Side-chain substitutions in a minibinder against nitrite reductase MB

Target, nitrite reductase MB from Cotesia (possibly a single domain of it): MESLWRKIWGHSNEDVVDPVTGLSGRDVRLVQSTWAKVNEDPLASGTTVMLGLFERHPEYQSHFDKFKDVPHQDLPGNKKFQAHALSVMGALNNTVDALNDVGVLEASLTALGKRHATRELTEQQFQHLKTVIVDVFRQTLGDQFTKETEEAWTKTLQVIYSYIFKGLSS

Starting binder, 67 residues: MSELKQMLKMLASFLKKNPDPEGKAIAKDAYNEYLLTVDFDDYDDDFGDDDEAYDLYLYVMQHMYRR

Here is the predicted structure of the unmutated complex.
């Protein structure tokens, strides 16, 4: 079957879409190659994402008891904030590394969702985080953030999101 | 001392001795296996006022994931 598909569509396996994730090989390559640049300084990138989230949605900071009362200007130096920012980037890194293994991807993200189930996190909060992540990646990657790369990341973040939400509801 | 803090101490010691890409990959695999298998009641990444635990967490996460 796969051999017939390869003959029909030429010799590029990159166009084959994984029916479980909806990601093509090209999507995975674009995500993994651009992630390396974003993750050169994970604390800096994670800080930018979380500050961007709180700038757009100031009410979300109150959900983080560990740093809810920390003024915005003091967040980058706060150890509890730094730990959370790194947790977000670490979870993204594990996801990106596992994009070629849907079983590992599902298991790790479902487990992450379960660990957050008692914290009453909402789907809307994750959707807003996705938007901020895409915006930060657009700023960080510049010309590398082509339309194709943005589409690949958007699909990937949707997959991540669906598995996290599956864990949240269990 | 929490189970996570103990894991972080072990990972920090390992990463100090094995800072190369292979060492980082081994540390990432060990940490991810822990996260998949930990009892949810025992997992607690809120270290309260334990500055040592936060310093360990920051050290491990940066050295394990930084390319």
């Amino acid at each position: 079957m796969e051999s017939l598909w390869r003959k029909i569509w030429g010799h590029s396996n990159e166009d084959v879409v994984d029916p479980v994730t909806g990601l093509s090989g090209r999507d995975v390559r674009l995500v993994q190659s651009t992630w390396a640049k974003v993750n050169e300084d994970p604390l800096a990138s994670g800080t930018t994402v979380m500050l961007g989230l709180f700038e757009r949605h100031p009410e979300y900071q109150s959900h983080f008891d560990k740093f809810k009362d920390v003024p915005h200007q003091d967040l980058p130096g706060n150890k509890k904030f730094q730990a959370h920012a790194l947790s977000v980037m670490g979870a993204l890194n594990n996801t990106v590394d596992a994009l070629n293994d849907v079983g590992v991807l599902e298991a790790s993200l479902t487990a992450l969702g379960k660990r957050h189930a008692t914290r009453e996190l909402t789907e809307q909060q994750f959707q807003h985080l996705k938007t901020v992540i895409v915006d930060v990646f657009r700023q960080t990657l510049g010309d590398q953030f082509t339309k194709e790369t943005e589409e690949a990341w958007t699909k990937t973040l949707q997959v991540i999101y669906s598995y996290i939400f599956k864990g949240l509801s269990s | 001392m929490s189970e996570l803090k103990q894991m972080l101490k072990m990972l920090a010691s390992f990463l100090k001795k094995n800072p190369d890409p292979e060492g980082k990959a081994i540390a990432k695999d060990a940490y991810n296996e822990y996260l998949l298998t930990v009892d949810f009641d025992d997992y607690d990444d809120d270290f309260g006022d334990d500055d040592e635990a936060y310093d360990l967490y920051l050290y491990v996460m940066q050295h394990m994931y930084r390319r």

The site was largely helical. The binder's third helix lay along the target's Lys79, Ala83, Leu86 and Gly90, its second helix reached Asn94 and Asp97, and an acidic loop between them faced Lys66, Lys80 and Arg115. All structures and binding effects described here were computed, and none was measured. Each design was built on the best one so far, called the parent sequence.

The first design put leucine in place of Phe40, isoleucine in place of Tyr43 and glutamine in place of Leu58. The two rings had rested on the target's Arg115, and Leu58 on its Lys79, Gln82 and Ala83. Together the substitutions gave a severely compromised predicted affinity. No reliable pose emerged, perhaps because nonpolar packing was reduced in two regions at once.

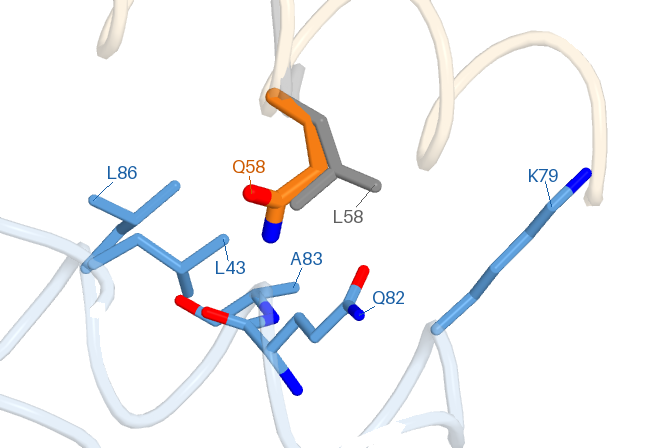
Glutamine (orange) in place of Leu58 (gray), overlaid on the parent's pose near target residues (blue) including Lys79, Gln82 and Ala83. Dashes in these pictures mark polar contacts in a single prediction; some don't hold up in repeat predictions, and the text doesn't count them.

Next came lysine in place of Phe40, and asparagine in place of both Asp46, which touched the target's Lys66, and Tyr57, which covered its Ala83. This yielded a binder expected to grip far less firmly. Its position was uncertain, but a lysine beside the target's Lys114 and Arg115 would plausibly be repelled.

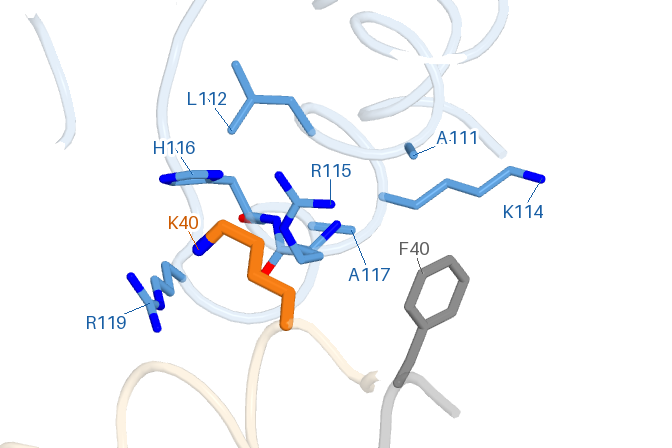
Lysine in place of Phe40, overlaid on the parent's pose near the target's Lys114 and Arg115.

Another design carried phenylalanine in place of Tyr43, serine in place of Asp46 and glutamate in place of Asp55, which paired with the target's Lys79. With these installed, the binder was predicted to be about equivalent, and the parent was kept. Glu55 preserved the salt bridge. Positions 43 and 46 lost their contacts, possibly offset by a new bridge from Asp42 to the target's Arg119.

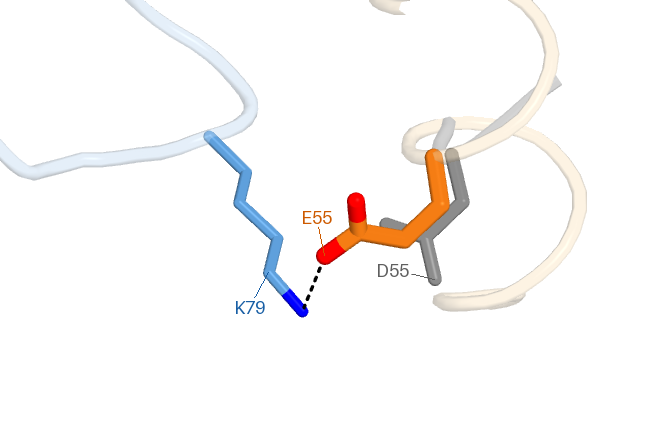
Glutamate in place of Asp55, with the target's Lys79.

Tyrosine in place of Phe40, the ring against the target's Lys114 and Arg115, was then tried alone. In the model it enhanced recognition, and this became the parent sequence. Tyr40 packed on Lys114, while the binder's Tyr43 and Asp44 gained hydrogen bonds to the target's Thr118 and Ser87. The added hydroxyl showed no bond of its own to the target, so it may have acted by resettling the loop.

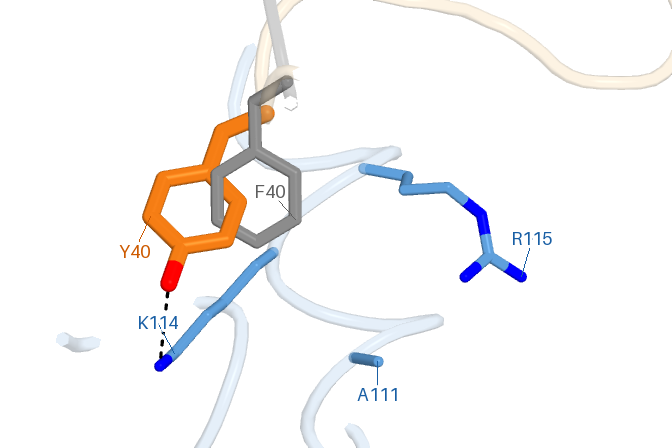
Tyrosine in place of Phe40, with the target's Ala111, Lys114 and Arg115.

The next design had asparagine in place of the noncontacting Asp29, alanine in place of Leu36, which now only grazed the target, and isoleucine in place of Leu58 on the third helix. Its predicted affinity increased, and all three were carried forward. Ile58 kept the leucine's contacts and added the target's Leu86. A closer nonpolar fit was plausible, although no substitution was tested separately.

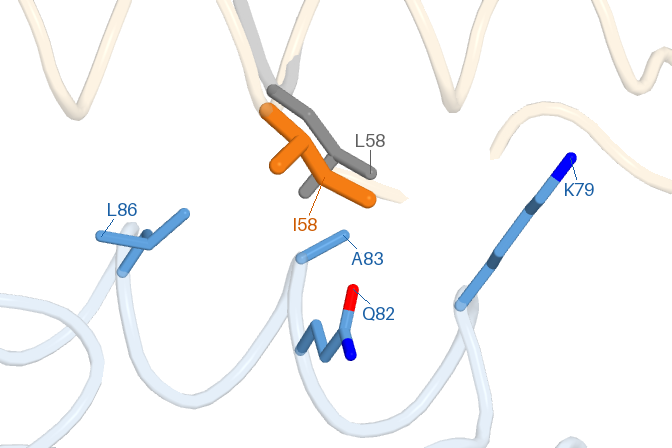
Isoleucine in place of Leu58, with the target's Lys79, Gln82, Ala83 and Leu86.

Phenylalanine then returned in place of Tyr40, with glutamate in place of Tyr65 and leucine in place of Arg67. Tyr65 had covered the target's Gly90 and bonded to its Asn94, while Arg67 touched its Ala36. Computed affinity was compromised. Glu65 bonded to the target's Asn93 but left Gly90 and Asn94, and Leu67 scarcely reached Ala36. Both the missing ring at 65 and the reversal at 40 probably counted.

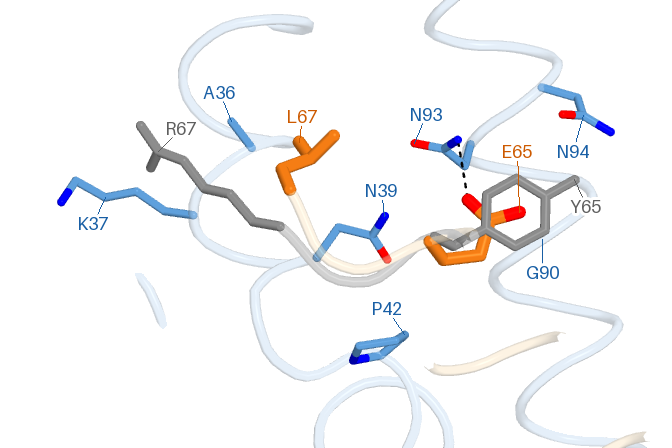
Glutamate in place of Tyr65 and leucine in place of Arg67, near the target's Ala36, Asn39, Gly90 and Asn93.

Threonine in place of Lys28 was combined with phenylalanine in place of Asp45 and tryptophan in place of Gly48. The old residues had bonded, respectively, to the target's Asp97, its Lys66 and His84, and its Lys80. The modelled grip was much weaker, with no dependable pose. Two salt bridges were removed, and the bulky rings may have crowded the loop.

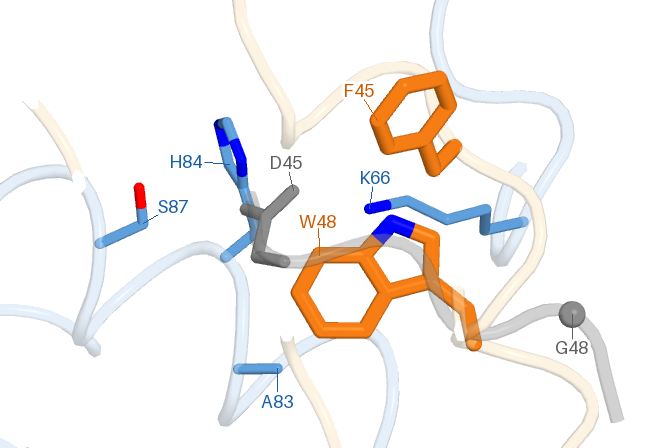
Phenylalanine in place of Asp45 and tryptophan in place of Gly48, overlaid on the parent's pose near the target's Lys66 and His84.

A further loop design had tyrosine in place of both Asp42 and Asp46, and glutamate in place of Tyr43. Asp42 and Tyr43 had lain by the target's Arg119, and Asp46 by its Lys66. The binder was predicted to be roughly equivalent and was not adopted. Glu43 and Asp44 paired with Arg119, but Asp44 lost its bond to the target's Ser87 and Asp45 its bond to His84, suggesting an even trade.

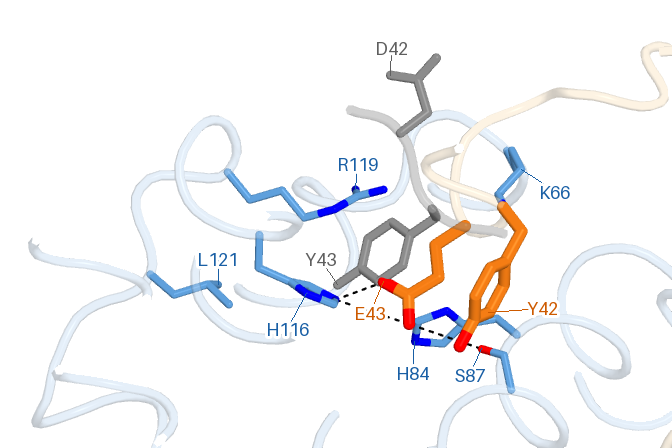
Glutamate in place of Tyr43 and tyrosine in place of Asp42, near the target's Ser87, His116 and Arg119.

Glutamate in place of Met10, isoleucine in place of Val38 and glutamine in place of Asp42 altered residues with little or no target contact. According to the model, recognition improved, and this design became the parent. The new side chains hardly touched the target, but Tyr40 settled against its Lys114 and Arg115, and Gln62 bonded to its Asp41. Any benefit was presumably indirect.

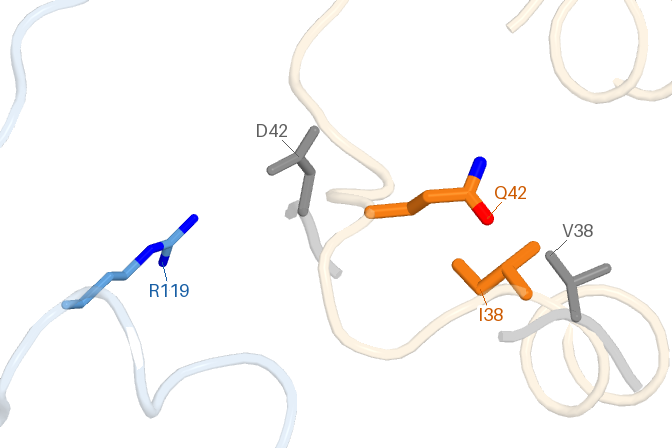
Glutamine in place of Asp42 and isoleucine in place of Val38, with the target's Arg119.

The third helix then received tryptophan in place of Tyr54, lysine in place of Tyr57 and histidine in place of Tyr65. These rings had covered the target's Lys79, Lys80, Ala83 and Gly90. Predicted affinity decreased sharply. Trp54 kept its neighbors, but Lys57 only brushed Ala83, and His65 bonded to the target's Asn93 instead of Asn94. Thinner packing probably contributed.

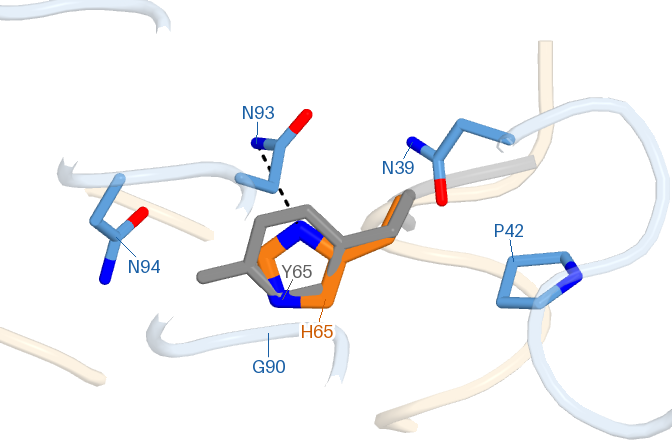
Histidine in place of Tyr65, with the target's Gly90, Asn93 and Asn94.

Isoleucine in place of Asp45, the partner of the target's Lys66 and His84, came with histidine in place of Tyr57 and threonine in place of Ile58, both near its Ala83. The set lowered the expected affinity. Ile45 made only glancing contact, and Thr58 retained just the target's Leu86. New salt bridges elsewhere in the loop apparently could not compensate.

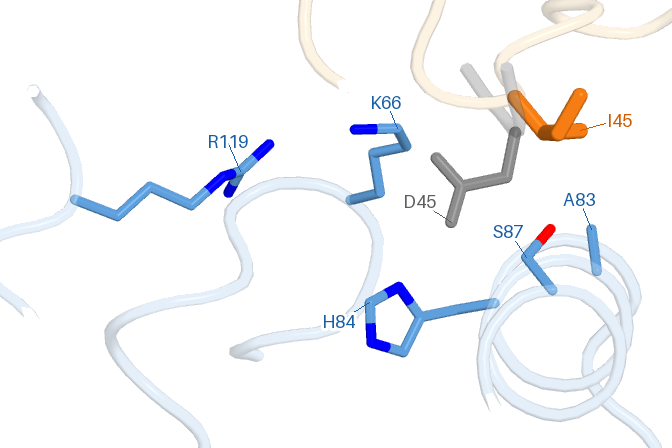
Isoleucine in place of Asp45, with the target's Lys66, His84 and Ser87.

Arginine in place of Asn32, a hydrogen-bond partner of the target's Asn94, yielded a binder predicted to grip about as firmly, so the parent stood. Arg32 kept that bond and added a salt bridge to the target's Asp97. The cost of ordering and desolvating a long side chain may have cancelled the gain.

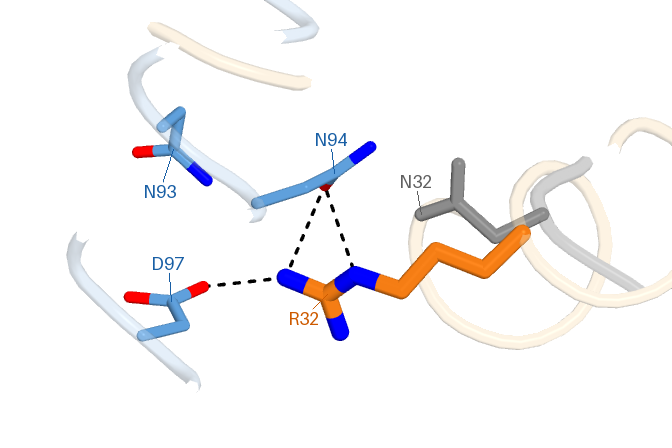
Arginine in place of Asn32, with the target's Asn94 and Asp97.

Alanine in place of Lys28 and phenylalanine in place of Leu35, both now marginal contacts, accompanied leucine in place of Tyr54, which spanned the target's Lys79, Lys80 and Ala83. With these installed, the binder was computed to be greatly inferior. Positions 28 and 35 lost touch and Leu54 reached only Lys80, suggesting that a broad ring suited the lysines' aliphatic stems better.

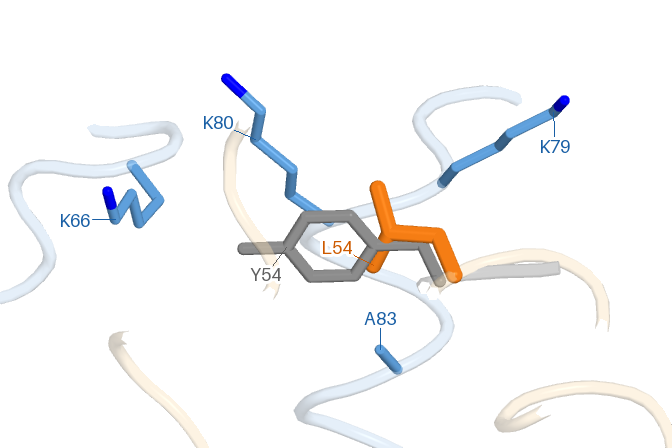
Leucine in place of Tyr54, with the target's Lys79, Lys80 and Ala83.

Leucine in place of Lys28, which lay loosely by the target's Asn93 and Asp97, was tested alone. In the model it impaired recognition. Leu28 remained peripheral, while Tyr65 lost its bond to the target's Asn94 and Gln62 its bond to Asp41. The lysine's charge may have helped align the helices even without a steady salt bridge.

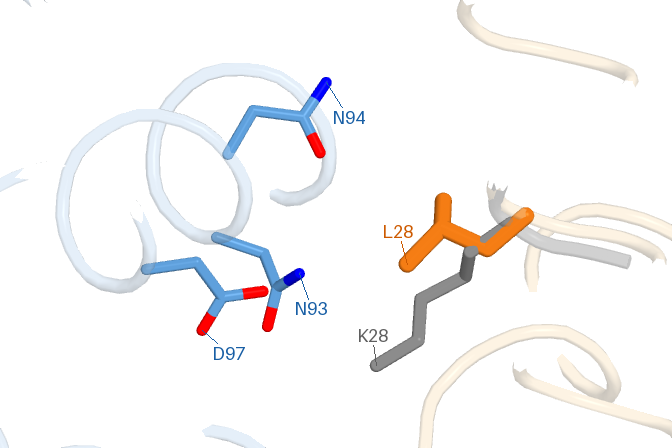
Leucine in place of Lys28, with the target's Asn93, Asn94 and Asp97.

Glutamine in place of Asp46, alanine in place of Gly48 and leucine in place of Tyr57 changed residues near the target's Lys66, Lys80 and Ala83, respectively. This variant's predicted affinity fell steeply. Leu57 still packed on Ala83, but Gln46 lost contact and the loop no longer bonded to the target's Ser87. Losing glycine's flexibility may have mattered, though the contacts did not clearly explain so large a drop.

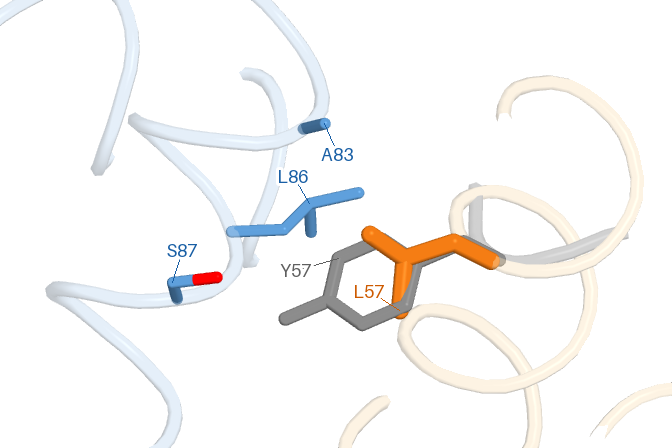
Leucine in place of Tyr57, with the target's Ala83, Leu86 and Ser87.

Tyrosine in place of Asp45 was joined by glutamate in place of Gln62, which bonded to the target's Asp41, and lysine in place of Arg67, beside its Asn39. Modelled affinity was compromised. Lys67 kept the backbone bond to Asn39, but Tyr45 touched only the target's Ser87, and Glu62 brought negative charge close to Asp41. Lost bonds and repulsion were both likely causes.

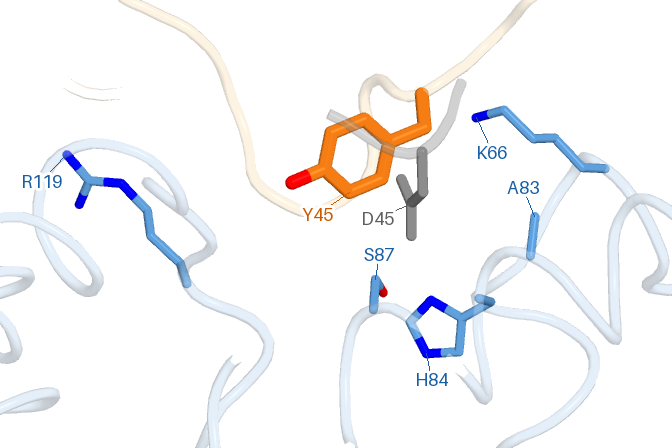
Tyrosine in place of Asp45, with the target's Lys66, His84 and Ser87.

The best design combined Glu10, Asn29, Ala36, Ile38, Tyr40, Gln42 and Ile58. It was predicted to bind far better than the starting binder, with a confidently modelled interface.

Its sequence: MSELKQMLKELASFLKKNPDPEGKAIAKNAYNEYLATIDYDQYDDDFGDDDEAYDLYIYVMQHMYRR

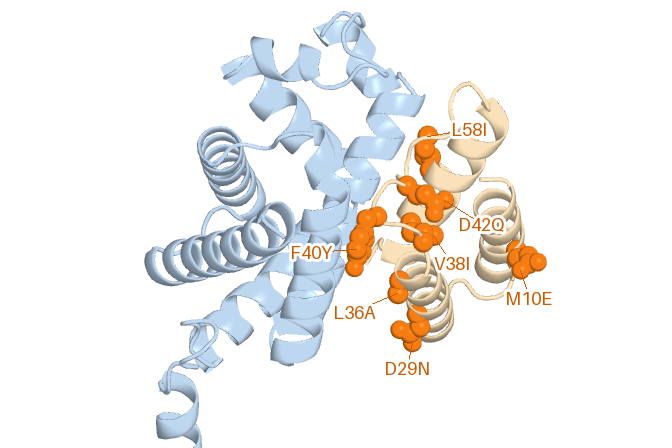
The whole final complex, with the target pale blue, the binder pale orange and side chains differing from the start as orange spheres.

The predictions favored a third helix with tyrosines at 54, 57 and 65 over the target's Lys79, Lys80, Ala83 and Gly90, nonpolar Ile58 and Met61 against its Leu86, and neutral Gln62 beside its Asp41. Around these, they favored tyrosine at 40 against the target's Lys114 and Arg115, lysine at 28, and carboxylates at 45, 49, 51 and 55 facing its Lys66, Lys80 and Lys79. Binder positions 32, 42, 43 and 46 tolerated some variation, and extra salt bridges did not by themselves bring improvement. Designs fared worse when they replaced the third helix's tyrosines, put polar residues at 58 or hydrophobic ones at 45, enlarged Gly48, or brought like charges together. Most of these changes came in groups, so only the preferences for Tyr40 over phenylalanine and Lys28 over leucine were seen in isolation.